The target is a bacterial protein annotated as a NUDIX hydrolase, and the sequence used may be just one domain of it.

Target sequence: MYRKKRALIIVDHGSSFKEANDMLIEIADMVRQSSKGEIDIVKHAHMELAKPTISEAFNASVAEGAEEIIVHPYFLSPGMHSKEDIPNMVKEAARKHPHITYTITEPLGIHPKIIDVVLDRVVKADR

The starting design was an 88-residue helical minibinder: GMTNREEYRSLSEEEKERFRPAMRAASALMVAESDEARVAALEVLRELFREGGESELAVSIVREMAEEAREKSSSAPEEFDELFELLQ

Backbone model:
Amino acid sequence: MYRKKRALIIVDHGSSFKEANDMLIEIADMVRQSSKGEIDIVKHAHMELAKPTISEAFNASVAEGAEEIIVHPYFLSPGMHSKEDIPNMVKEAARKHPHITYTITEPLGIHPKIIDVVLDRVVKADR
Amino acid sequence: GMTNREEYRSLSEEEKERFRPAMRAASALMVAESDEARVAALEVLRELFREGGESELAVSIVREMAEEAREKSSSAPEEFDELFELLQ
């Protein structure tokens, strides 16, 4: 049966510091490995200051055969970037690809698994 | 008003599926970075529209996207003009 190919684009603000941008690459790799085949293509992107841009990652996902694109704002909390800037940038990128369905998720926000990470960091600080 | 691409997105899935090959080829044209890729996409579009009879909406969207691609191209292959003639 036909199954639409799905892409995820994980987006942060971008940074002039390479280490910060490299972190997002590693996050995308970890998501790709953990997705259990639910996501065919995983890419990272930056709003500014580094490549790839949101538009470039969107274009690349389409070139690789994506028919559905999910954008995840990699921010801890909602703000102007996740509520307005990223949606507008994604809408502009999608103008070039009328056949693509896209959605934008909530940012990380409040989640029990985020709290697990906080507590893990606290436990390690005791050592 | 609603733009042609916004109108396309509001169509039923059956109607969208009818035009998907044309939308995909127009999309490939919009993002092409070489004359070879542009010509390839234009050839696909020309074949899709060769016989005529496509809806006014599909023609309008493809014309708009091809014009945008031509304006952003530093080279403008003659195949653009061939497509525009078919879309008249």

The site runs from the end of a target helix (A94 to K96) through a loop (H97 to I100) into a strand (T101, Y102), with K4, N59 and E67 nearby. The binder initially met it with R5, Y8 and R9 on helix 1 and R20, M23, R24, S27, M30 and V31 on helix 2. All structures and binding effects here, however plausible, were computed rather than measured.

## Variant 1: E6→N and S27→L

With E6→N and S27→L, predicted binding dropped sharply, and no reliable pose emerged. Binder E6, on helix 1, had made no lasting contact, whereas S27, on helix 2, had hydrogen-bonded to and rested against target H97. Leucine adds bulk and lacks the hydroxyl, a plausible cause, though the edits were not separated.

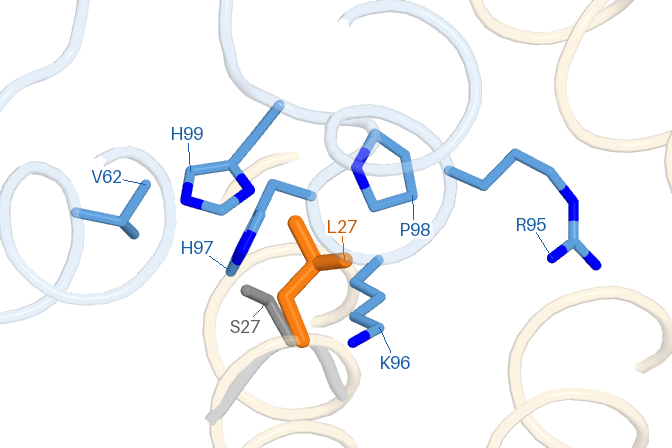
S27→L laid onto the earlier pose near target K96, H97 and P98, with the old side chain gray, the new one orange and target residues blue. Only one of the repeated predictions is pictured each time, with dashes for its possible hydrogen bonds; a bond that most other predictions lack is treated as absent in the text.

## Variant 2: S27→E

The S27→E variant's modelled grip was far looser than the starting design's, and its placement was uncertain. Glutamate can accept hydrogen bonds, but it is longer than serine and charged. The space beside target H97 probably suited only a small, neutral group.

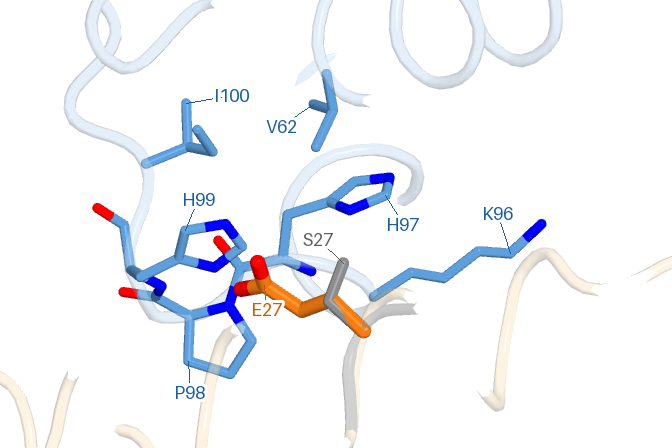
S27→E laid onto the earlier pose, near target H97, P98 and H99.

## Variant 3: V31→K

Introducing V31→K severely impaired predicted binding. Binder V31, on helix 2, had sat against target N59, and lysine left no dependable pose. A long, charged chain may have fitted poorly where a compact nonpolar one had been, especially near target K96.

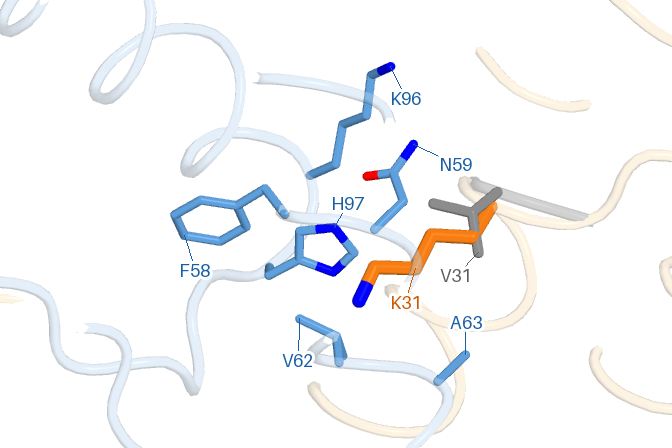
V31→K laid onto the earlier pose, near target N59, V62 and K96.

## Variant 4: S27→M and M30→R

After S27→M and M30→R, the binder showed a large loss in computed affinity and could not be placed reliably. Methionine removed the hydroxyl that had bonded to target H97, while arginine put a positive charge where binder M30 had leaned on target K96. Either could have been responsible.

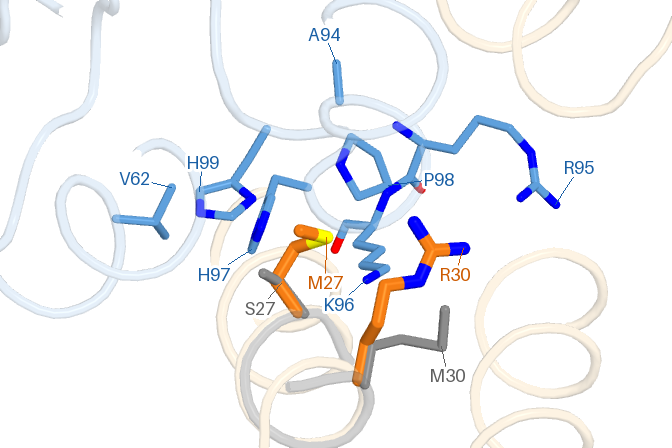
S27→M and M30→R laid onto the earlier pose, near target R95, K96 and H97.

## Variant 5: T3→S and M30→L

With T3→S and M30→L, binding rose in the model. Binder position 3, in a loop, made no persistent contact as either residue. L30 kept methionine's contact with target K96 and added H97, so its branched, nonpolar side chain was the likelier contributor, though it was not tested alone. Both edits were carried forward in the new running best.

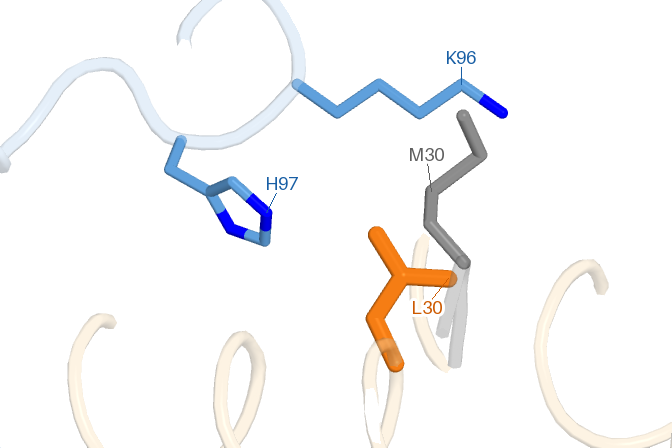
M30→L beside target K96 and H97.

## Variant 6: R24→E

The R24→E variant's predicted grip was about as tight as the running best's. Binder R24, on helix 2, had formed a salt bridge with target E67, whereas E24 lay against H99 in a shifted pose. Binder R20 also lost its bridge to E67, Y8 left H99, and R5 replaced R9 in bonding to the target's R95 backbone. The E67 bridges thus seemed dispensable, or were offset by the new contacts. The edit was not kept.

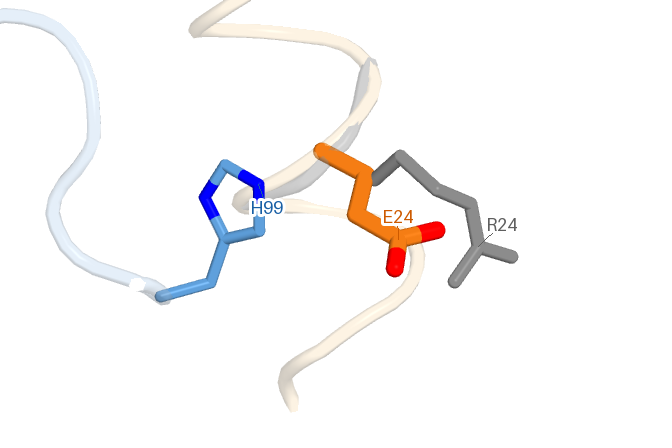
R24→E beside target H99, with the old binder laid onto the new pose.

## Variant 7: R9→E

R9→E impaired modelled binding. Binder R9, on helix 1, had hydrogen-bonded to the backbone of target R95 and touched P98, while glutamate held no contact. Its carboxylate cannot donate a bond to a backbone carbonyl, which may explain the loss. New contacts from binder S27 to target H99 and binder E68 to target K96 did not compensate.

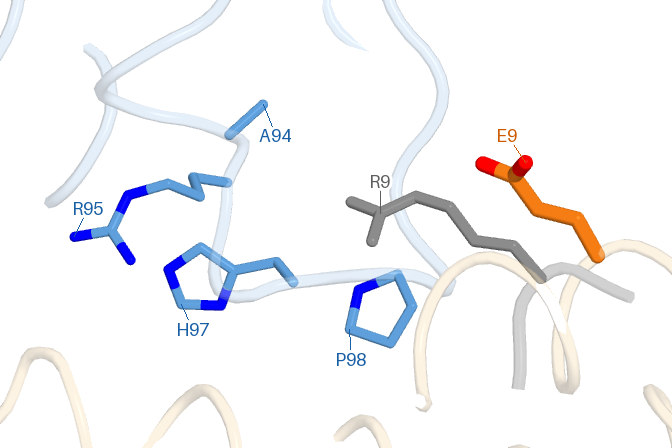
R9→E near target A94, R95 and P98.

## Variant 8: M23→Y

After M23→Y, predicted affinity fell far below the running best's. Binder M23, on helix 2, had nestled against target P98 and H99. Tyrosine kept H99, reached V62 and hydrogen-bonded to H97, but it left P98 and the binder adopted a different pose. The rigid ring probably could not fit where flexible methionine had.

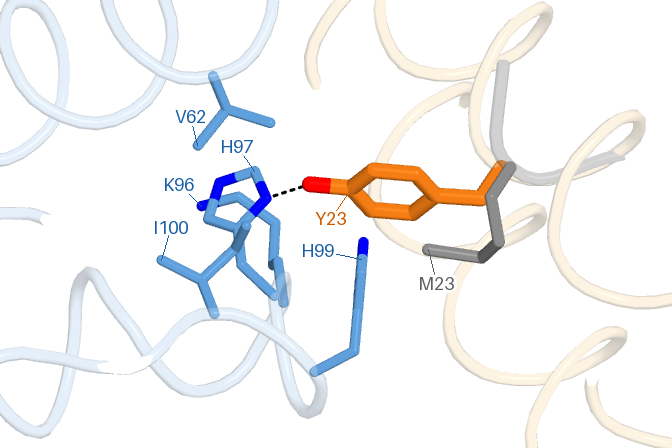
M23→Y near target V62, H97 and H99, with the old binder laid onto the new pose.

## Variant 9: N4→Y

With N4→Y, computed binding rose greatly. Binder N4, on helix 1, had no consistent partner, but tyrosine hydrogen-bonded to target R95 and lay against R95 and P98. An aromatic ring offers a broad face to both arginine and proline, which likely suited this spot.

The pose shifted, and binder R5 gained contacts with target A94 and R95, including a bond to the A94 backbone. Binder R9 exchanged its R95 backbone bond for one to P98, against which it no longer packed, and R20 lost its bridge to target E67. This variant became the running best.

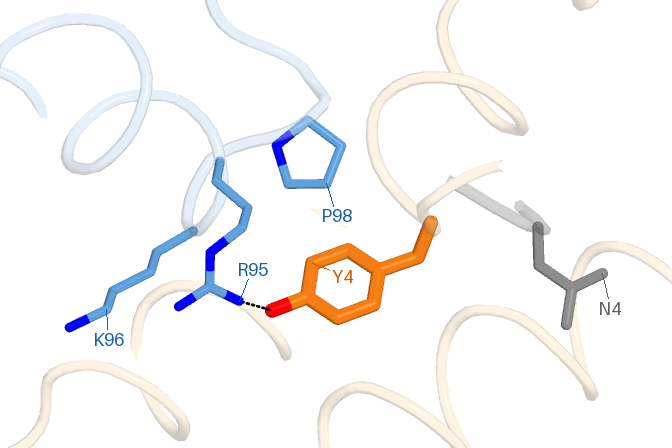
N4→Y near target R95, K96 and P98, with the old binder laid onto the new pose.

## Variant 10: R9→A and V31→W

The variant with R9→A and V31→W had a much looser predicted grip and no trustworthy pose. Alanine could not supply the bond from binder R9 to the target's P98 backbone. Tryptophan may also have crowded target N59, K96 and H97, all now touched by V31. The two effects could not be separated.

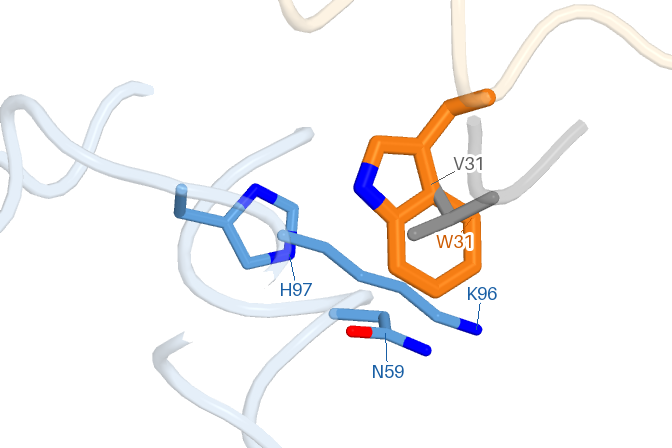
V31→W near target N59, K96 and H97.

## Variant 11: R5→M

When introduced, R5→M greatly weakened modelled binding. Binder R5 had hydrogen-bonded to the backbones of target A94, H97 and I100 while contacting A94, R95, P98 and Y102. Methionine touched R95, K96 and P98 but made none of those bonds, suggesting that arginine's guanidinium group anchored the loop. Binder Y4 also left R95 for the K96 backbone, and R9 lost its bond to P98.

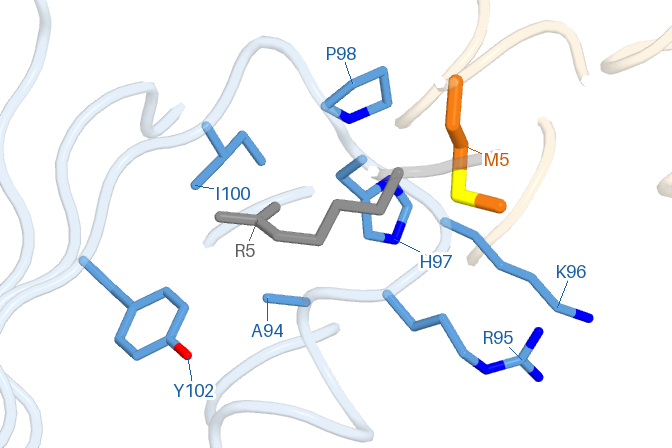
R5→M near target A94, H97, P98 and I100.

## Variant 12: R20→S and V31→Q

After R20→S and V31→Q, predicted affinity suffered a large loss and the pose was unresolved. Serine removed the like-charge pairing of binder R20 with target K4, but also shortened a side chain that had rested on H99. Glutamine put a longer, polar group in valine's place against target N59, K96 and H97. Neither edit could be singled out.

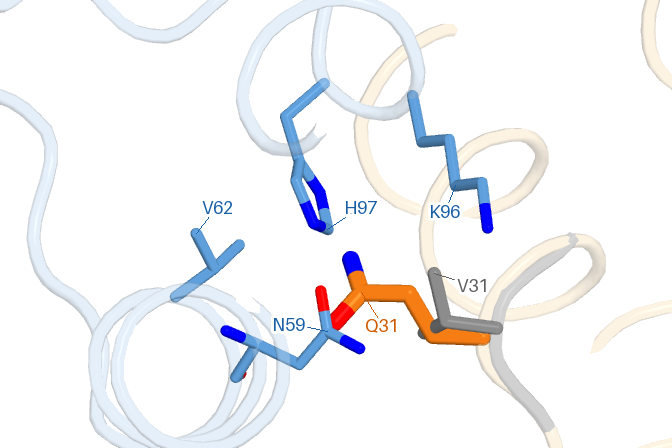
V31→Q laid onto the earlier pose, near target N59, K96 and H97.

## Variant 13: R9→K

With R9→K, binding dropped steeply in the model. Lysine preserved the charge but lost the bond to the target's P98 backbone and found no other partner. Binder R5 also slipped off target R95, and R20 off H99. Taken with R9→E, this suggested that arginine's reach and hydrogen-bonding geometry mattered beyond its charge.

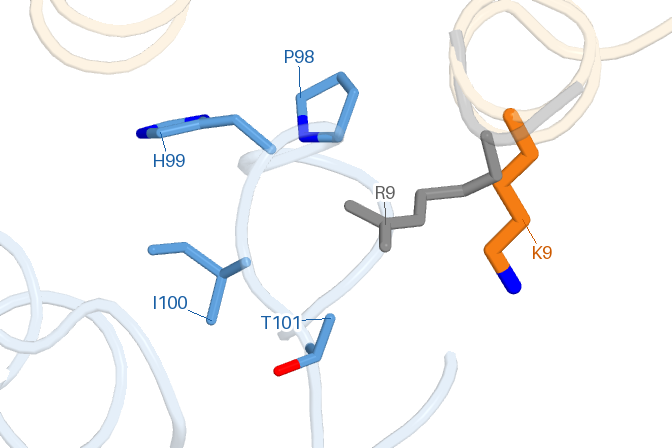
R9→K near target P98, H99 and I100.

## Variant 14: Y8→W and S27→D

The variant with Y8→W and S27→D was predicted to grip far more loosely, with no settled pose. Tryptophan enlarged the binder's helix 1 ring against target P98 and H99. Aspartate put a negative charge where S27 had touched target H97 and bonded to the K96 backbone. That echoed S27→E, but this pairing could not apportion the loss.

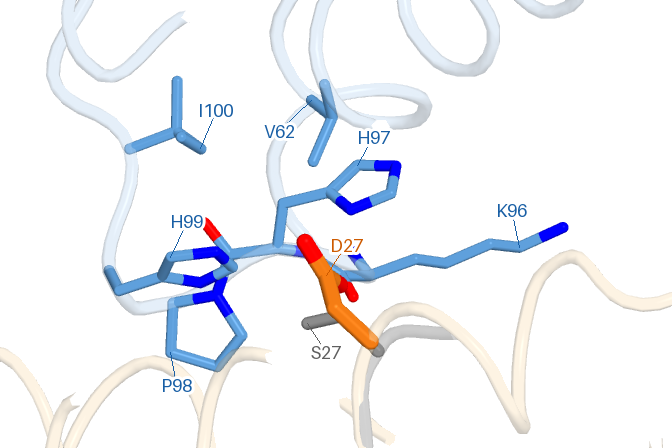
S27→D laid onto the earlier pose, near target K96, H97 and H99.

## Variant 15: R5→Y

R5→Y badly impaired computed binding. Tyrosine touched only target P98 and, like methionine, made none of arginine's backbone bonds. The pose shifted, with binder Y4 losing target R95 and R9 losing its bond to P98. Binder R20 regained target E67 and S27 bonded to H97, but these apparently could not replace helix 1's hold on the loop.

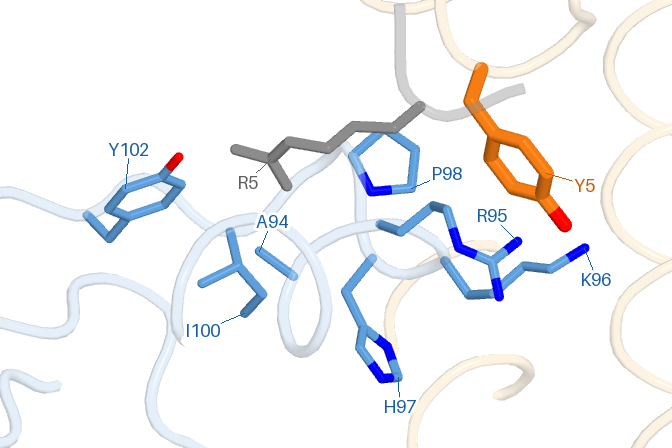
R5→Y near target A94, H97, P98 and I100.

## Variant 16: Y4→N and S27→A

After Y4→N and S27→A, the binder lost much of its predicted affinity and had no credible pose. The reversion removed the ring against target R95 and P98, and alanine removed the hydroxyl bonded to the K96 backbone. Variant 5 differed only in having S27 and had held a pose, so small size alone seemed insufficient at position 27.

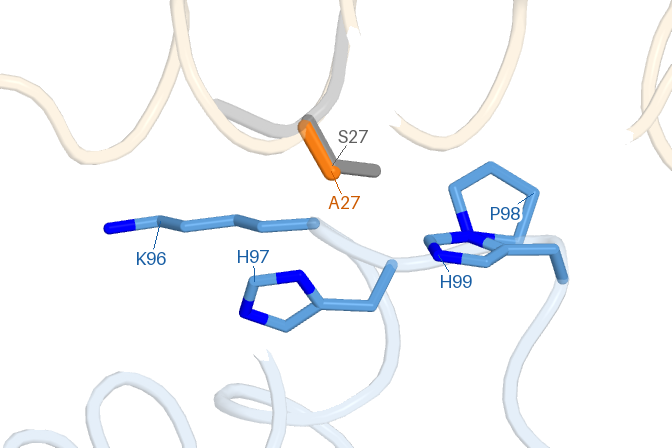
S27→A laid onto the earlier pose, near target K96, H97 and P98.

## Variant 17: Y8→W

With Y8→W alone, modelled binding dropped sharply. Tryptophan kept tyrosine's contacts with target P98 and H99 and added a bond to the P98 backbone. However, binder R9 lost its own bond to that backbone, R5 left target R95, and R20 left H99. The larger ring may have gained its bond at its neighbours' expense.

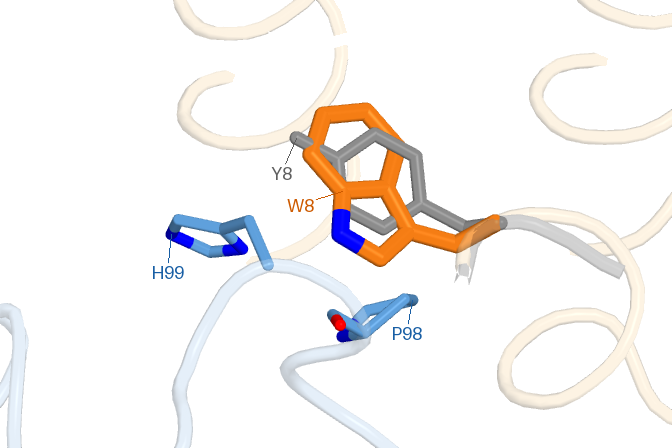
Y8→W beside target P98 and H99.

## What the predictions favored

The best design overall was variant 9, carrying T3→S, N4→Y and M30→L. Its interface was modelled with confidence, and its predicted binding far exceeded the starting design's.

Final sequence: GMSYREEYRSLSEEEKERFRPAMRAASALLVAESDEARVAALEVLRELFREGGESELAVSIVREMAEEAREKSSSAPEEFDELFELLQ

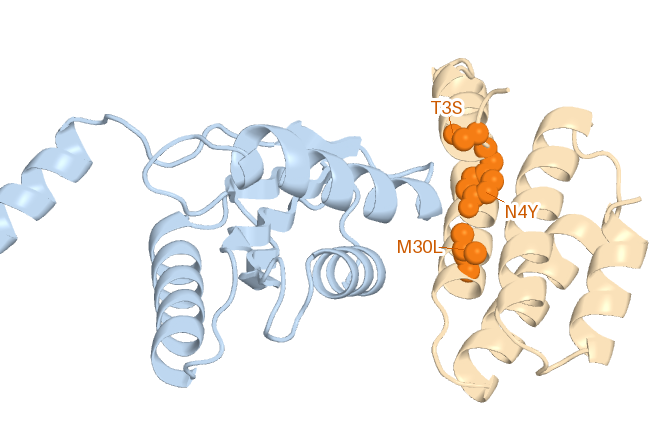
The whole final complex, with the target pale blue, the binder pale orange and side chains that differ from the start as orange spheres.

The predictions favored a binder that closely followed the target's A94 to I100 stretch. On helix 1, that meant tyrosine at 4 against target R95 and P98, arginines at 5 and 9 to bond to the backbone, and tyrosine at 8 against P98 and H99. On helix 2, it meant flexible methionine at 23, serine's small hydroxyl at 27, and compact nonpolar residues at 30 and 31 near target K96. The evidence for leucine at 30 came only from a paired edit. Binder helix 4 added M65 against target P98 and a salt bridge from E68 to target R95, neither probed by an edit.

The predictions disfavored replacing R5 or R9, even with lysine at 9, enlarging the side chains at 8 or 23, and placing charge at 27 or 31. Salt bridges to target E67 appeared optional, and extra hydrogen bonds did not help when the surrounding contacts with the P98 loop were lost.